# Substitutions in a minibinder against ribosomal silencing factor RsfS

The target was ribosomal silencing factor RsfS from Liquorilactobacillus.

Target sequence: MKNLKLLKTIVNAADDKHAEDIVILDVQQLTAVADQFVIMQADSQRQVQAIAEEIEEKVTAEDYQISQIDGKNSKSWVLIDLGDVIVHIFQTETRKFYNLEKLWSQAPQLDLGQLTE

Starting binder sequence: QFPIPGYLGAQILKEGVKKNPDALSSEEKSNLIEFVDKRIIDVLSDKSDSEKRRKALEALIELKSYLEQN

Here is the predicted structure of the unmutated complex.
Amino acid sequence: MKNLKLLKTIVNAADDKHAEDIVILDVQQLTAVADQFVIMQADSQRQVQAIAEEIEEKVTAEDYQISQIDGKNSKSWVLIDLGDVIVHIFQTETRKFYNLEKLWSQAPQLDLGQLTE
Amino acid sequence: QFPIPGYLGAQILKEGVKKNPDALSSEEKSNLIEFVDKRIIDVLSDKSDSEKRRKALEALIELKSYLEQN
């Protein structure tokens, strides 16, 4: 699995802040934008912010570089660009509206069981 | 309110719609076009970095084009 250590860091940080419904899409064969999308949700803007901050803290502690973070002001859809991996943190209603999993349904979903340790 | 975050958000939506244009219903497409139009107006009003602004605008215009083809 490409980017396994980074994906573990992201998922564990998200779990620590109780992110819900974490899905990882393998987009390597579909786009040049990234290798994986990590998609998750939270019920409030405050929780979205807390998740984003925890992920930022943990990935930088592991010496990964953040290229940019978008959407921090609205906290409705926060994007963390880590180069090979893009993290999507949605407020629940925003996730339902954009439905990225439906748009990107050709991408295989990766098994989270290998990432939660 | 469902703001599209930056150039990258617009690009991801654009590529997703291009690859799977039938994923959205006509109503969902109309709703997304409305938000894309609002985001284009916001980008045109923004005094930020002109390169990031131009990339975001291009992606949003392309996204709108793909949404309107169906």

All structures and effects on binding were computed, so they are plausible estimates rather than measurements.

## Leucine 8 to isoleucine and isoleucine 12 to valine

The predicted binding outcome for this pair, compared with the starting sequence, was a gain. In the binder's first helix, Ile8 still lay against target Leu79 and Asp81. Val12 kept target Phe37, His88 and Leu100 and a backbone hydrogen bond to Trp104, though it stopped packing against that tryptophan. Both positions lost target Ile86. The contacts alone did not explain the gain, but compact side chains may have fitted this largely hydrophobic surface more easily. The variant became the parent sequence.

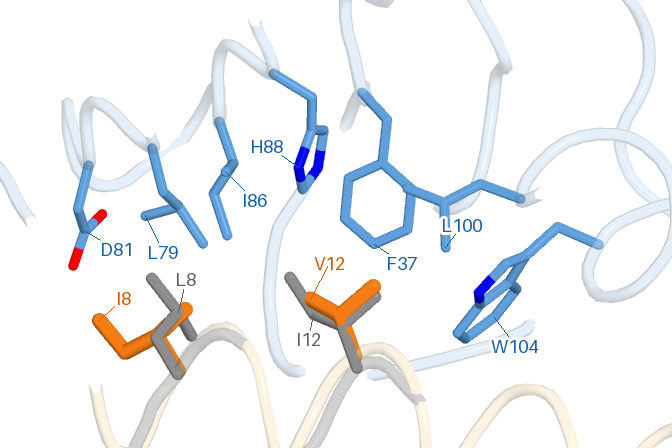
Leucine 8 to isoleucine and isoleucine 12 to valine near target Phe37, Leu79 and Trp104, with old side chains gray, new ones orange and target residues blue. The close-ups each come from a single predicted structure, whose polar contacts are dashed; only those that persist from model to model count as bonds in the text.

## Phenylalanine 2 to asparagine and lysine 52 to tyrosine

This variant's predicted affinity stayed about level with that of the parent sequence, which was retained. In the binder's opening loop, Phe2 had covered target Glu93, Thr94, Phe97 and Tyr98, whereas Asn2 made no lasting contact. In the third helix, Lys52 had only grazed target Gln68, but Tyr52 packed against Gln68 and Asp70 and hydrogen-bonded to the latter. The two effects may have cancelled.

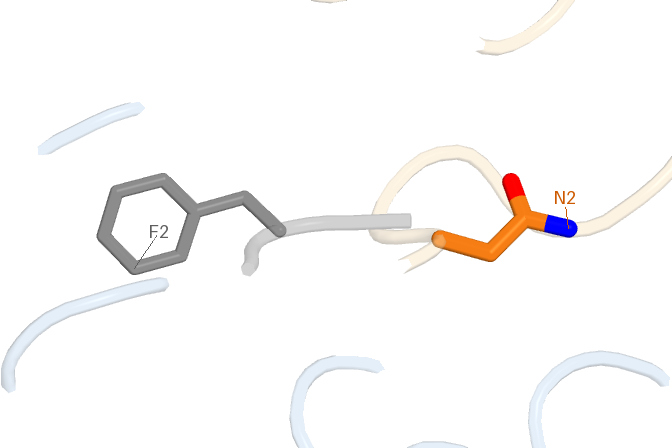
Phenylalanine 2 to asparagine, with the old binder overlaid on the new pose.

## Proline 5 to valine and glycine 9 to tryptophan

Once these substitutions were in the sequence, predicted affinity was far lower. Binder Pro5 had rested on target Asp70, Trp77 and Leu79, while Val5 merely brushed Asp70. Trp9 now occupied target Trp77 and Leu79, which the glycine had scarcely reached, and binder Phe2 lost most of its packing. The bulky indole, the loss of proline's rigidity, or both may have displaced the opening loop.

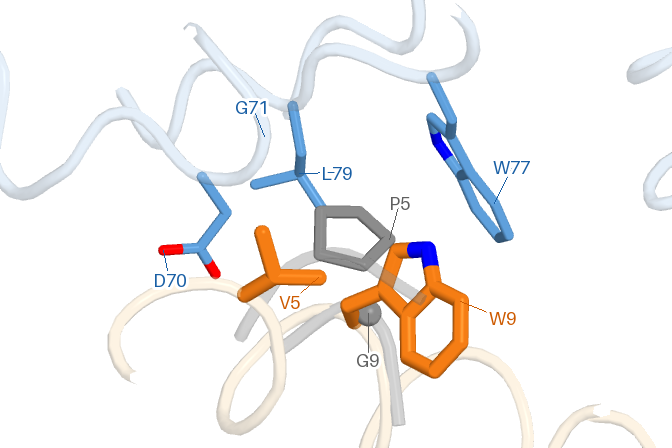
Proline 5 to valine and glycine 9 to tryptophan near target Asp70, Trp77 and Leu79.

## Valine 12 to lysine and phenylalanine 35 to isoleucine

The modeled complex suggested that this pair greatly loosened binding relative to the parent sequence. Lys12 kept target Phe37 and the backbone bond to Trp104 but lost His88 and Leu100, and binder Glu15 lost its hydrogen bond to target Thr31. In the second helix, Ile35 met target Phe97 as the phenylalanine had. The likelier cause was therefore the cost of placing a charge among mostly nonpolar side chains.

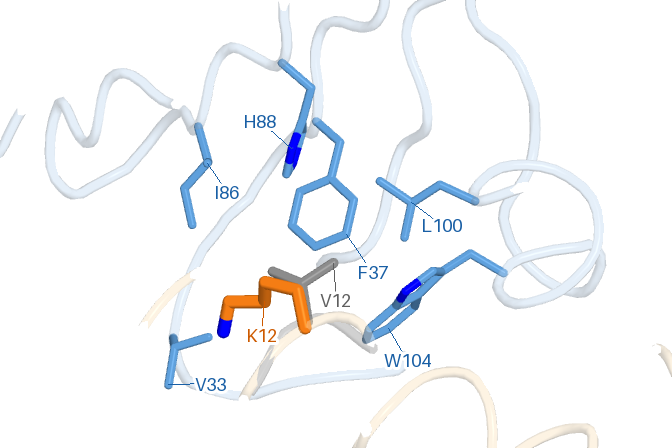
Valine 12 to lysine near target Phe37, His88 and Leu100.

## Valine 12 to tyrosine and asparagine 31 to tryptophan

Against the parent sequence, the computed outcome was a large loss. The binder could not be placed reliably, so its new contacts were unknown. Val12 had sat among target Phe37, His88 and Leu100, and Asn31 against target Phe97. Either site may have lacked room for a large aromatic ring.

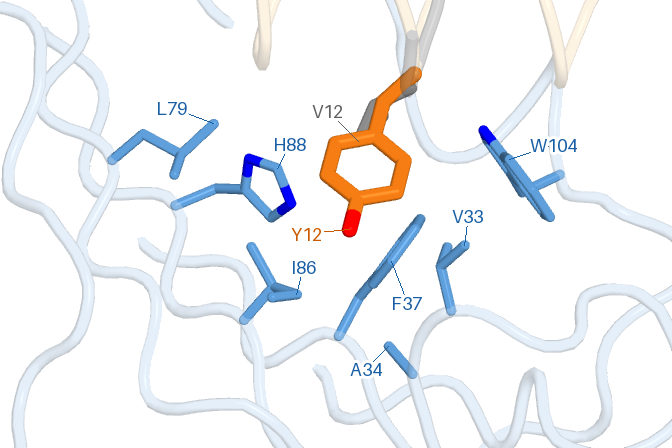
Valine 12 to tyrosine near target Phe37, Ile86 and His88.

## Valine 12 to isoleucine and alanine 23 to leucine

The expected affinity of this variant sank below that of the parent sequence. Ile12 reached target Val33, Ile86 and the Trp104 side chain but left His88. In the loop after the first helix, Leu23 lost alanine's backbone hydrogen bond to target Lys102 and its contact with Leu103. Nearby, binder Asn20 lost its bonds to target Lys102 and Ser105, suggesting that a disturbed loop contributed to the decline.

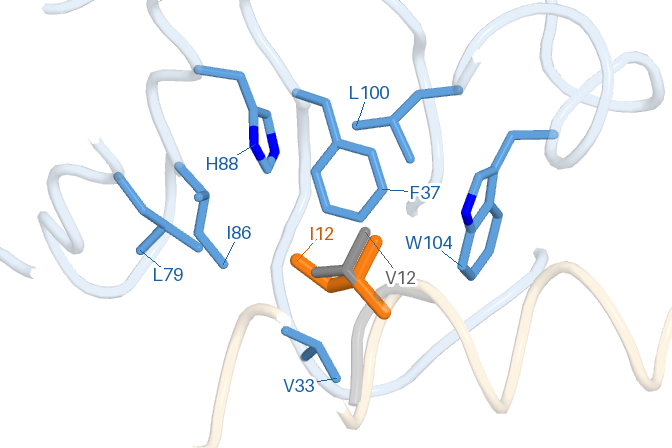
Valine 12 to isoleucine near target Val33, Phe37 and Ile86.

## Proline 3 to glutamine and glycine 16 to tryptophan

With both substitutions present, computed affinity was much lower, and no dependable binding arrangement emerged. Binder Pro3 had only skimmed target Ser74, Ser76, Trp77 and Tyr98, while Gly16 had lain lightly against target Leu103 and Trp104. Glycine may have allowed a close approach of the first helix that tryptophan blocked, although the proline's part could not be separated.

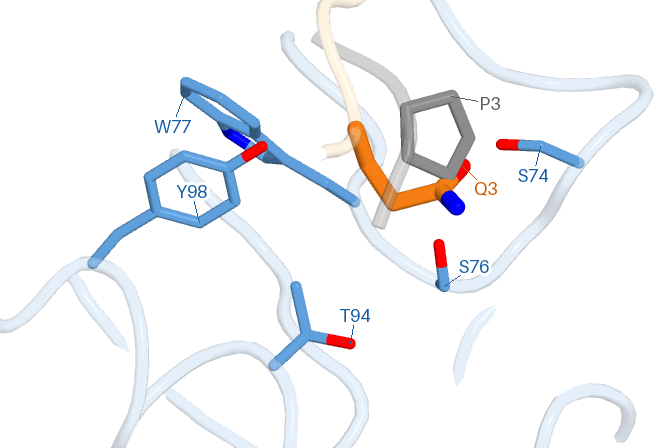
Proline 3 to glutamine near target Ser74, Ser76 and Trp77.

## Lysine 19 to leucine and phenylalanine 35 to alanine

The modeled complex indicated that this pair tightened binding. At the end of the first helix, Leu19 gave up lysine's hydrogen bond to the target Leu30 backbone, kept the packing on Leu30 and the backbone bond to Gln106, and added contact with Trp104. Binder Val12 also gained that tryptophan. Ala35 still touched target Phe97, so a ring there appeared dispensable. Better hydrophobic coverage of target Trp104 plausibly helped, and the variant became the parent sequence.

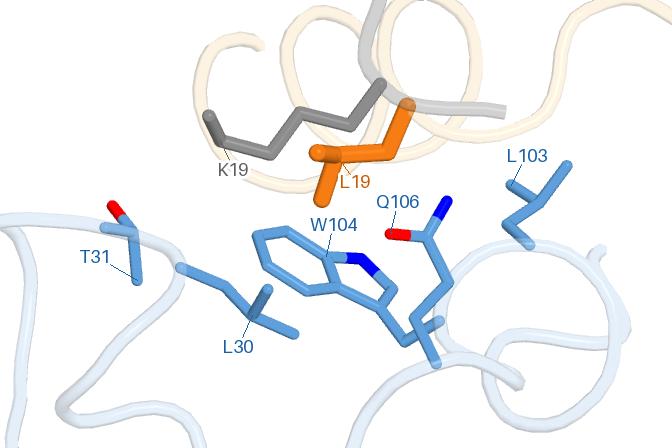
Lysine 19 to leucine near target Leu30, Trp104 and Gln106.

## Phenylalanine 2 to isoleucine, glycine 6 to aspartate and glycine 9 to valine

The predicted result was a large loss relative to the parent sequence, with the binder's position left uncertain. Ile2 removed the ring that had met target Phe97 and Tyr98. Asp6 may have been repelled by nearby target Asp70, and Val9 may have crowded target Trp77 and Leu79, but these possibilities could not be distinguished.

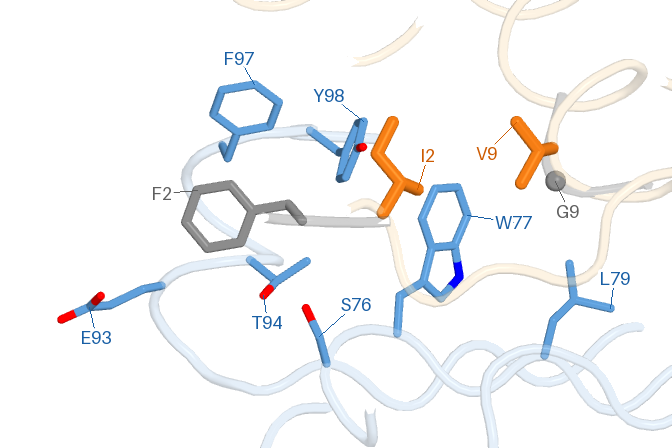
Phenylalanine 2 to isoleucine and glycine 9 to valine, overlaid on the earlier pose, near target Trp77, Leu79 and Tyr98.

## Glutamate 15 to glutamine and leucine 19 to glutamine

This variant's modeled affinity remained close to that of the parent sequence, and it was not adopted. Gln15 lost the hydrogen bond to target Thr31. Gln19 left target Leu30 and Gln106 and bonded to the Leu103 backbone instead. Both glutamines still lay against target Trp104, and binder Asn20 and Ala23 gained contacts with target Leu103, which perhaps offset the losses.

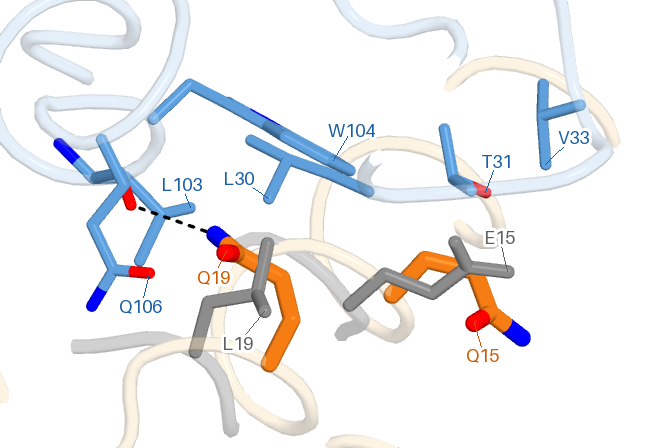
Glutamate 15 to glutamine and leucine 19 to glutamine near target Thr31, Leu103 and Trp104.

## Glycine 6 to glutamine, alanine 23 to serine and lysine 52 to arginine

After these substitutions, affinity was predicted to be lower. Gln6 hardly engaged target Asp70, like the glycine before it, and Ser23 preserved alanine's contacts with target Lys102. Arg52 exchanged a hydrogen bond to target Gln68 for packing there and a salt bridge with Asp70, while binder Ile8 lost target Asp81. These modest shifts did not clearly account for the decline.

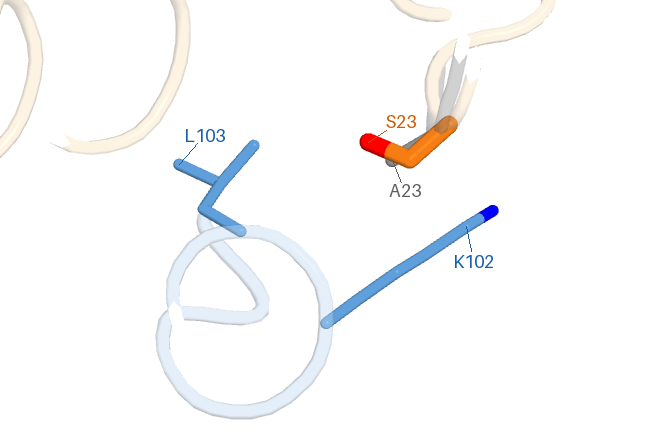
Alanine 23 to serine near target Lys102 and Leu103.

## Proline 5 to lysine and glutamate 28 to proline

The modeled complex pointed to much looser binding than with the parent sequence. Lys5 lost proline's seat on target Trp77 and Leu79 and only grazed Asp70, despite their opposite charges. Pro28 removed a salt bridge to target Lys102, and binder Leu24 lost target Leu103. Proline, which lacks an amide hydrogen, may also have unsettled the second helix.

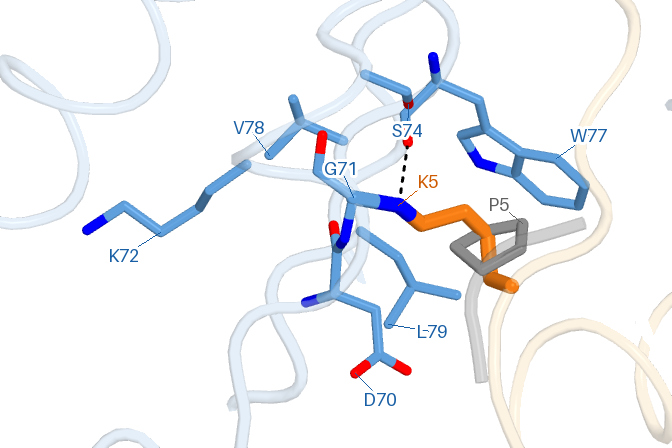
Proline 5 to lysine near target Asp70, Trp77 and Leu79.

## Valine 17 to leucine, asparagine 20 to serine and aspartate 22 to glycine

Compared with the parent sequence, the expected binding outcome was a gain. Leu17 kept valine's contact with target Leu103. Where Asn20 had bonded to target Ser105 and the Lys102 backbone, Ser20 packed against Leu103 and bonded to its backbone. Position 22 made no stable contact before or after, and binder Lys52 switched from target Gln68 to a salt bridge with Asp70. The smaller loop residues may have settled more comfortably around target Leu103. This variant became the parent sequence.

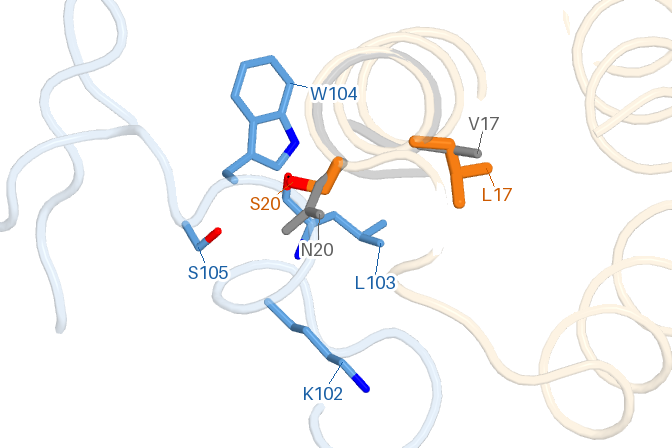
Valine 17 to leucine and asparagine 20 to serine near target Lys102, Leu103 and Ser105.

## Phenylalanine 2 to proline and tyrosine 7 to leucine

This variant's computed affinity fell below that of the parent sequence. Pro2 preserved most of phenylalanine's contacts, including the backbone bond to target Tyr98, but lost Glu93. In the first helix, Leu7 did not maintain tyrosine's packing against target Gln68, and the salt bridge from binder Lys52 to target Asp70 disappeared. Shorter reach at either position could have been responsible.

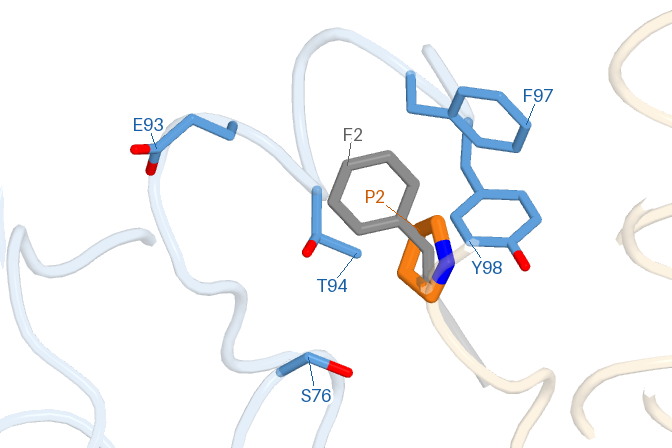
Phenylalanine 2 to proline near target Glu93, Phe97 and Tyr98.

## Leucine 19 to arginine, leucine 24 to phenylalanine and leucine 32 to glutamine

Once these leucines were replaced, expected affinity was lower. Arg19 bonded to the target Leu30 backbone, as lysine once had, and both it and binder Val12 lost their packing against target Trp104. Phe24 added target Asn99 to its contact with Leu103, and Gln32 touched target Phe97 as well as Tyr98. Uncovering the tryptophan and placing a polar amide against aromatic rings may have outweighed the added contacts.

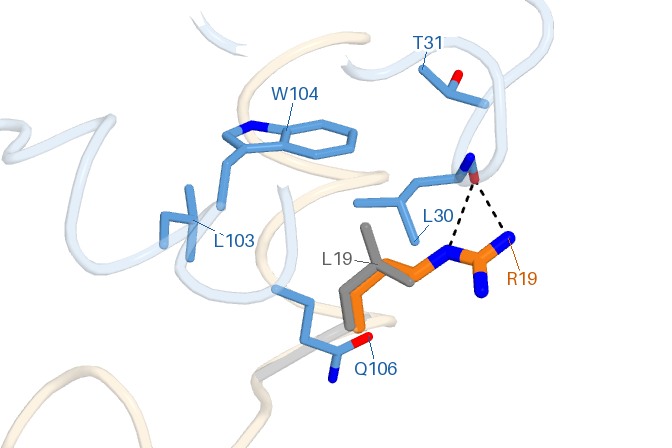
Leucine 19 to arginine near target Leu30, Trp104 and Gln106.

## Tyrosine 7 to arginine, glycine 16 to proline and glutamate 28 to aspartate

The modeled complex suggested weaker binding than with the parent sequence. Arg7 lost target Gln68, and Asp28 lost glutamate's marginal contact with target Lys102. Pro16 pressed against target Leu103 and Trp104, but binder Leu17 lost its packing on the former, and Val12 and Leu19 theirs on the latter. Proline may have bent the first helix or wedged it away from the target.

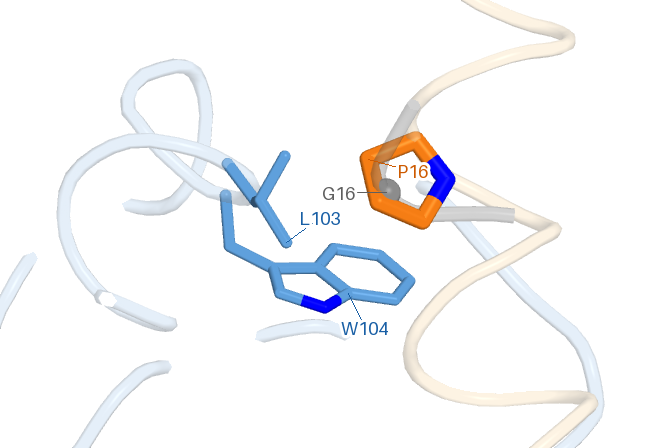
Glycine 16 to proline near target Leu103 and Trp104.

## Phenylalanine 2 to tyrosine and glutamate 15 to tyrosine

The predicted outcome for this pair was essentially a wash, and the parent sequence stood. Tyr2 reproduced the contacts of the similarly shaped phenylalanine. Tyr15 stayed against target Trp104 and traded the hydrogen bond to Thr31 for packing on Val33, which binder Gln11 relinquished. The exchange appeared roughly even.

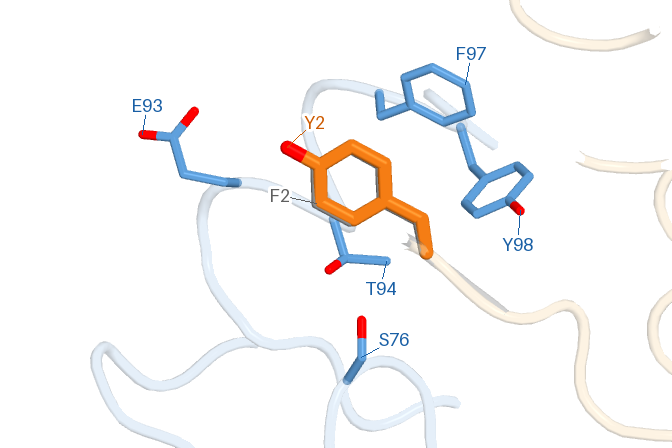
Phenylalanine 2 to tyrosine near target Glu93, Phe97 and Tyr98.

## Glutamine 1 to histidine, proline 3 to threonine and glycine 16 to phenylalanine

With these substitutions in place, predicted affinity was far lower, and the complex was too uncertain for contacts to be assigned. Binder Gln1 had brushed target Ser76, and Pro3 had rested on target Ser74. A ring at position 16 may again have collided with target Leu103 and Trp104, although both variants with an aromatic residue there also lacked Pro3.

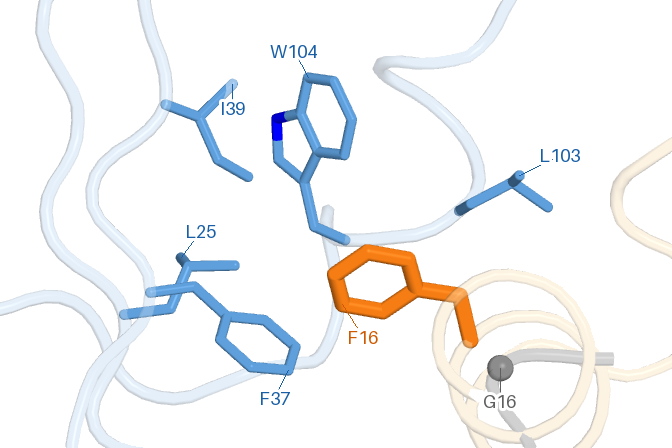
Glycine 16 to phenylalanine near target Phe37, Leu103 and Trp104.

## The resulting design

The best design combined leucine 8 to isoleucine, isoleucine 12 to valine, valine 17 to leucine, lysine 19 to leucine, asparagine 20 to serine, aspartate 22 to glycine and phenylalanine 35 to alanine. It was predicted to bind far better than the starting sequence, with a confidently modeled interface.

Final binder sequence: QFPIPGYIGAQVLKEGLKLSPGALSSEEKSNLIEAVDKRIIDVLSDKSDSEKRRKALEALIELKSYLEQN

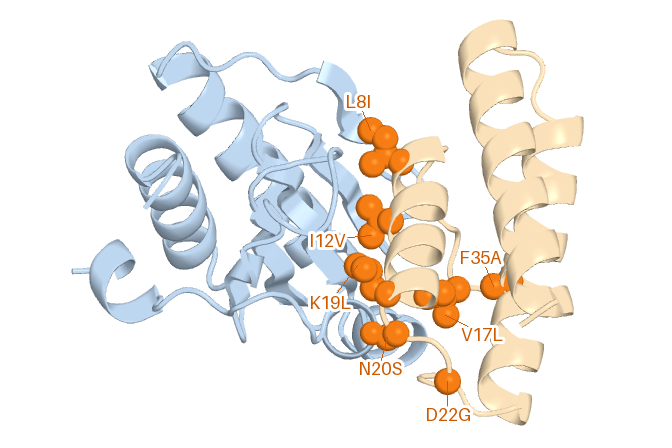
The whole final complex, with the target pale blue, the binder pale orange and side chains that differ from the start as orange spheres.

## What the predictions favored

Because substitutions were always made in groups, the preferences of single positions remained inferences. The predictions favored a first helix with modestly sized hydrophobic side chains: Ile8 on target Leu79, Val12 among target Phe37, His88, Leu100 and Trp104, Leu17 on target Leu103, and Leu19 against target Leu30 and Trp104. Binder Leu13, never varied, covered target Trp77 and Tyr98. The following loop did best with small residues, Ser20, Gly22 and Ala23, as it passed target Lys102 and Leu103.

Elsewhere, the predictions favored keeping binder Pro5 on target Trp77 and Leu79, Tyr7 on target Gln68 and Leu32 on target Tyr98. Phenylalanine or tyrosine at binder position 2 covered the target helix around Phe97, although asparagine was tolerated alongside binder Tyr52. Position 15 accepted glutamine or tyrosine, and alanine sufficed at position 35.

The predictions disfavored variants with lysine or tyrosine at binder position 12, replacements for Gly9 or Gly16, new prolines in the helices, or the loss of Pro3 or Pro5. Close fit against the target's hydrophobic surface appeared to matter more than added bulk or extra polar bonds.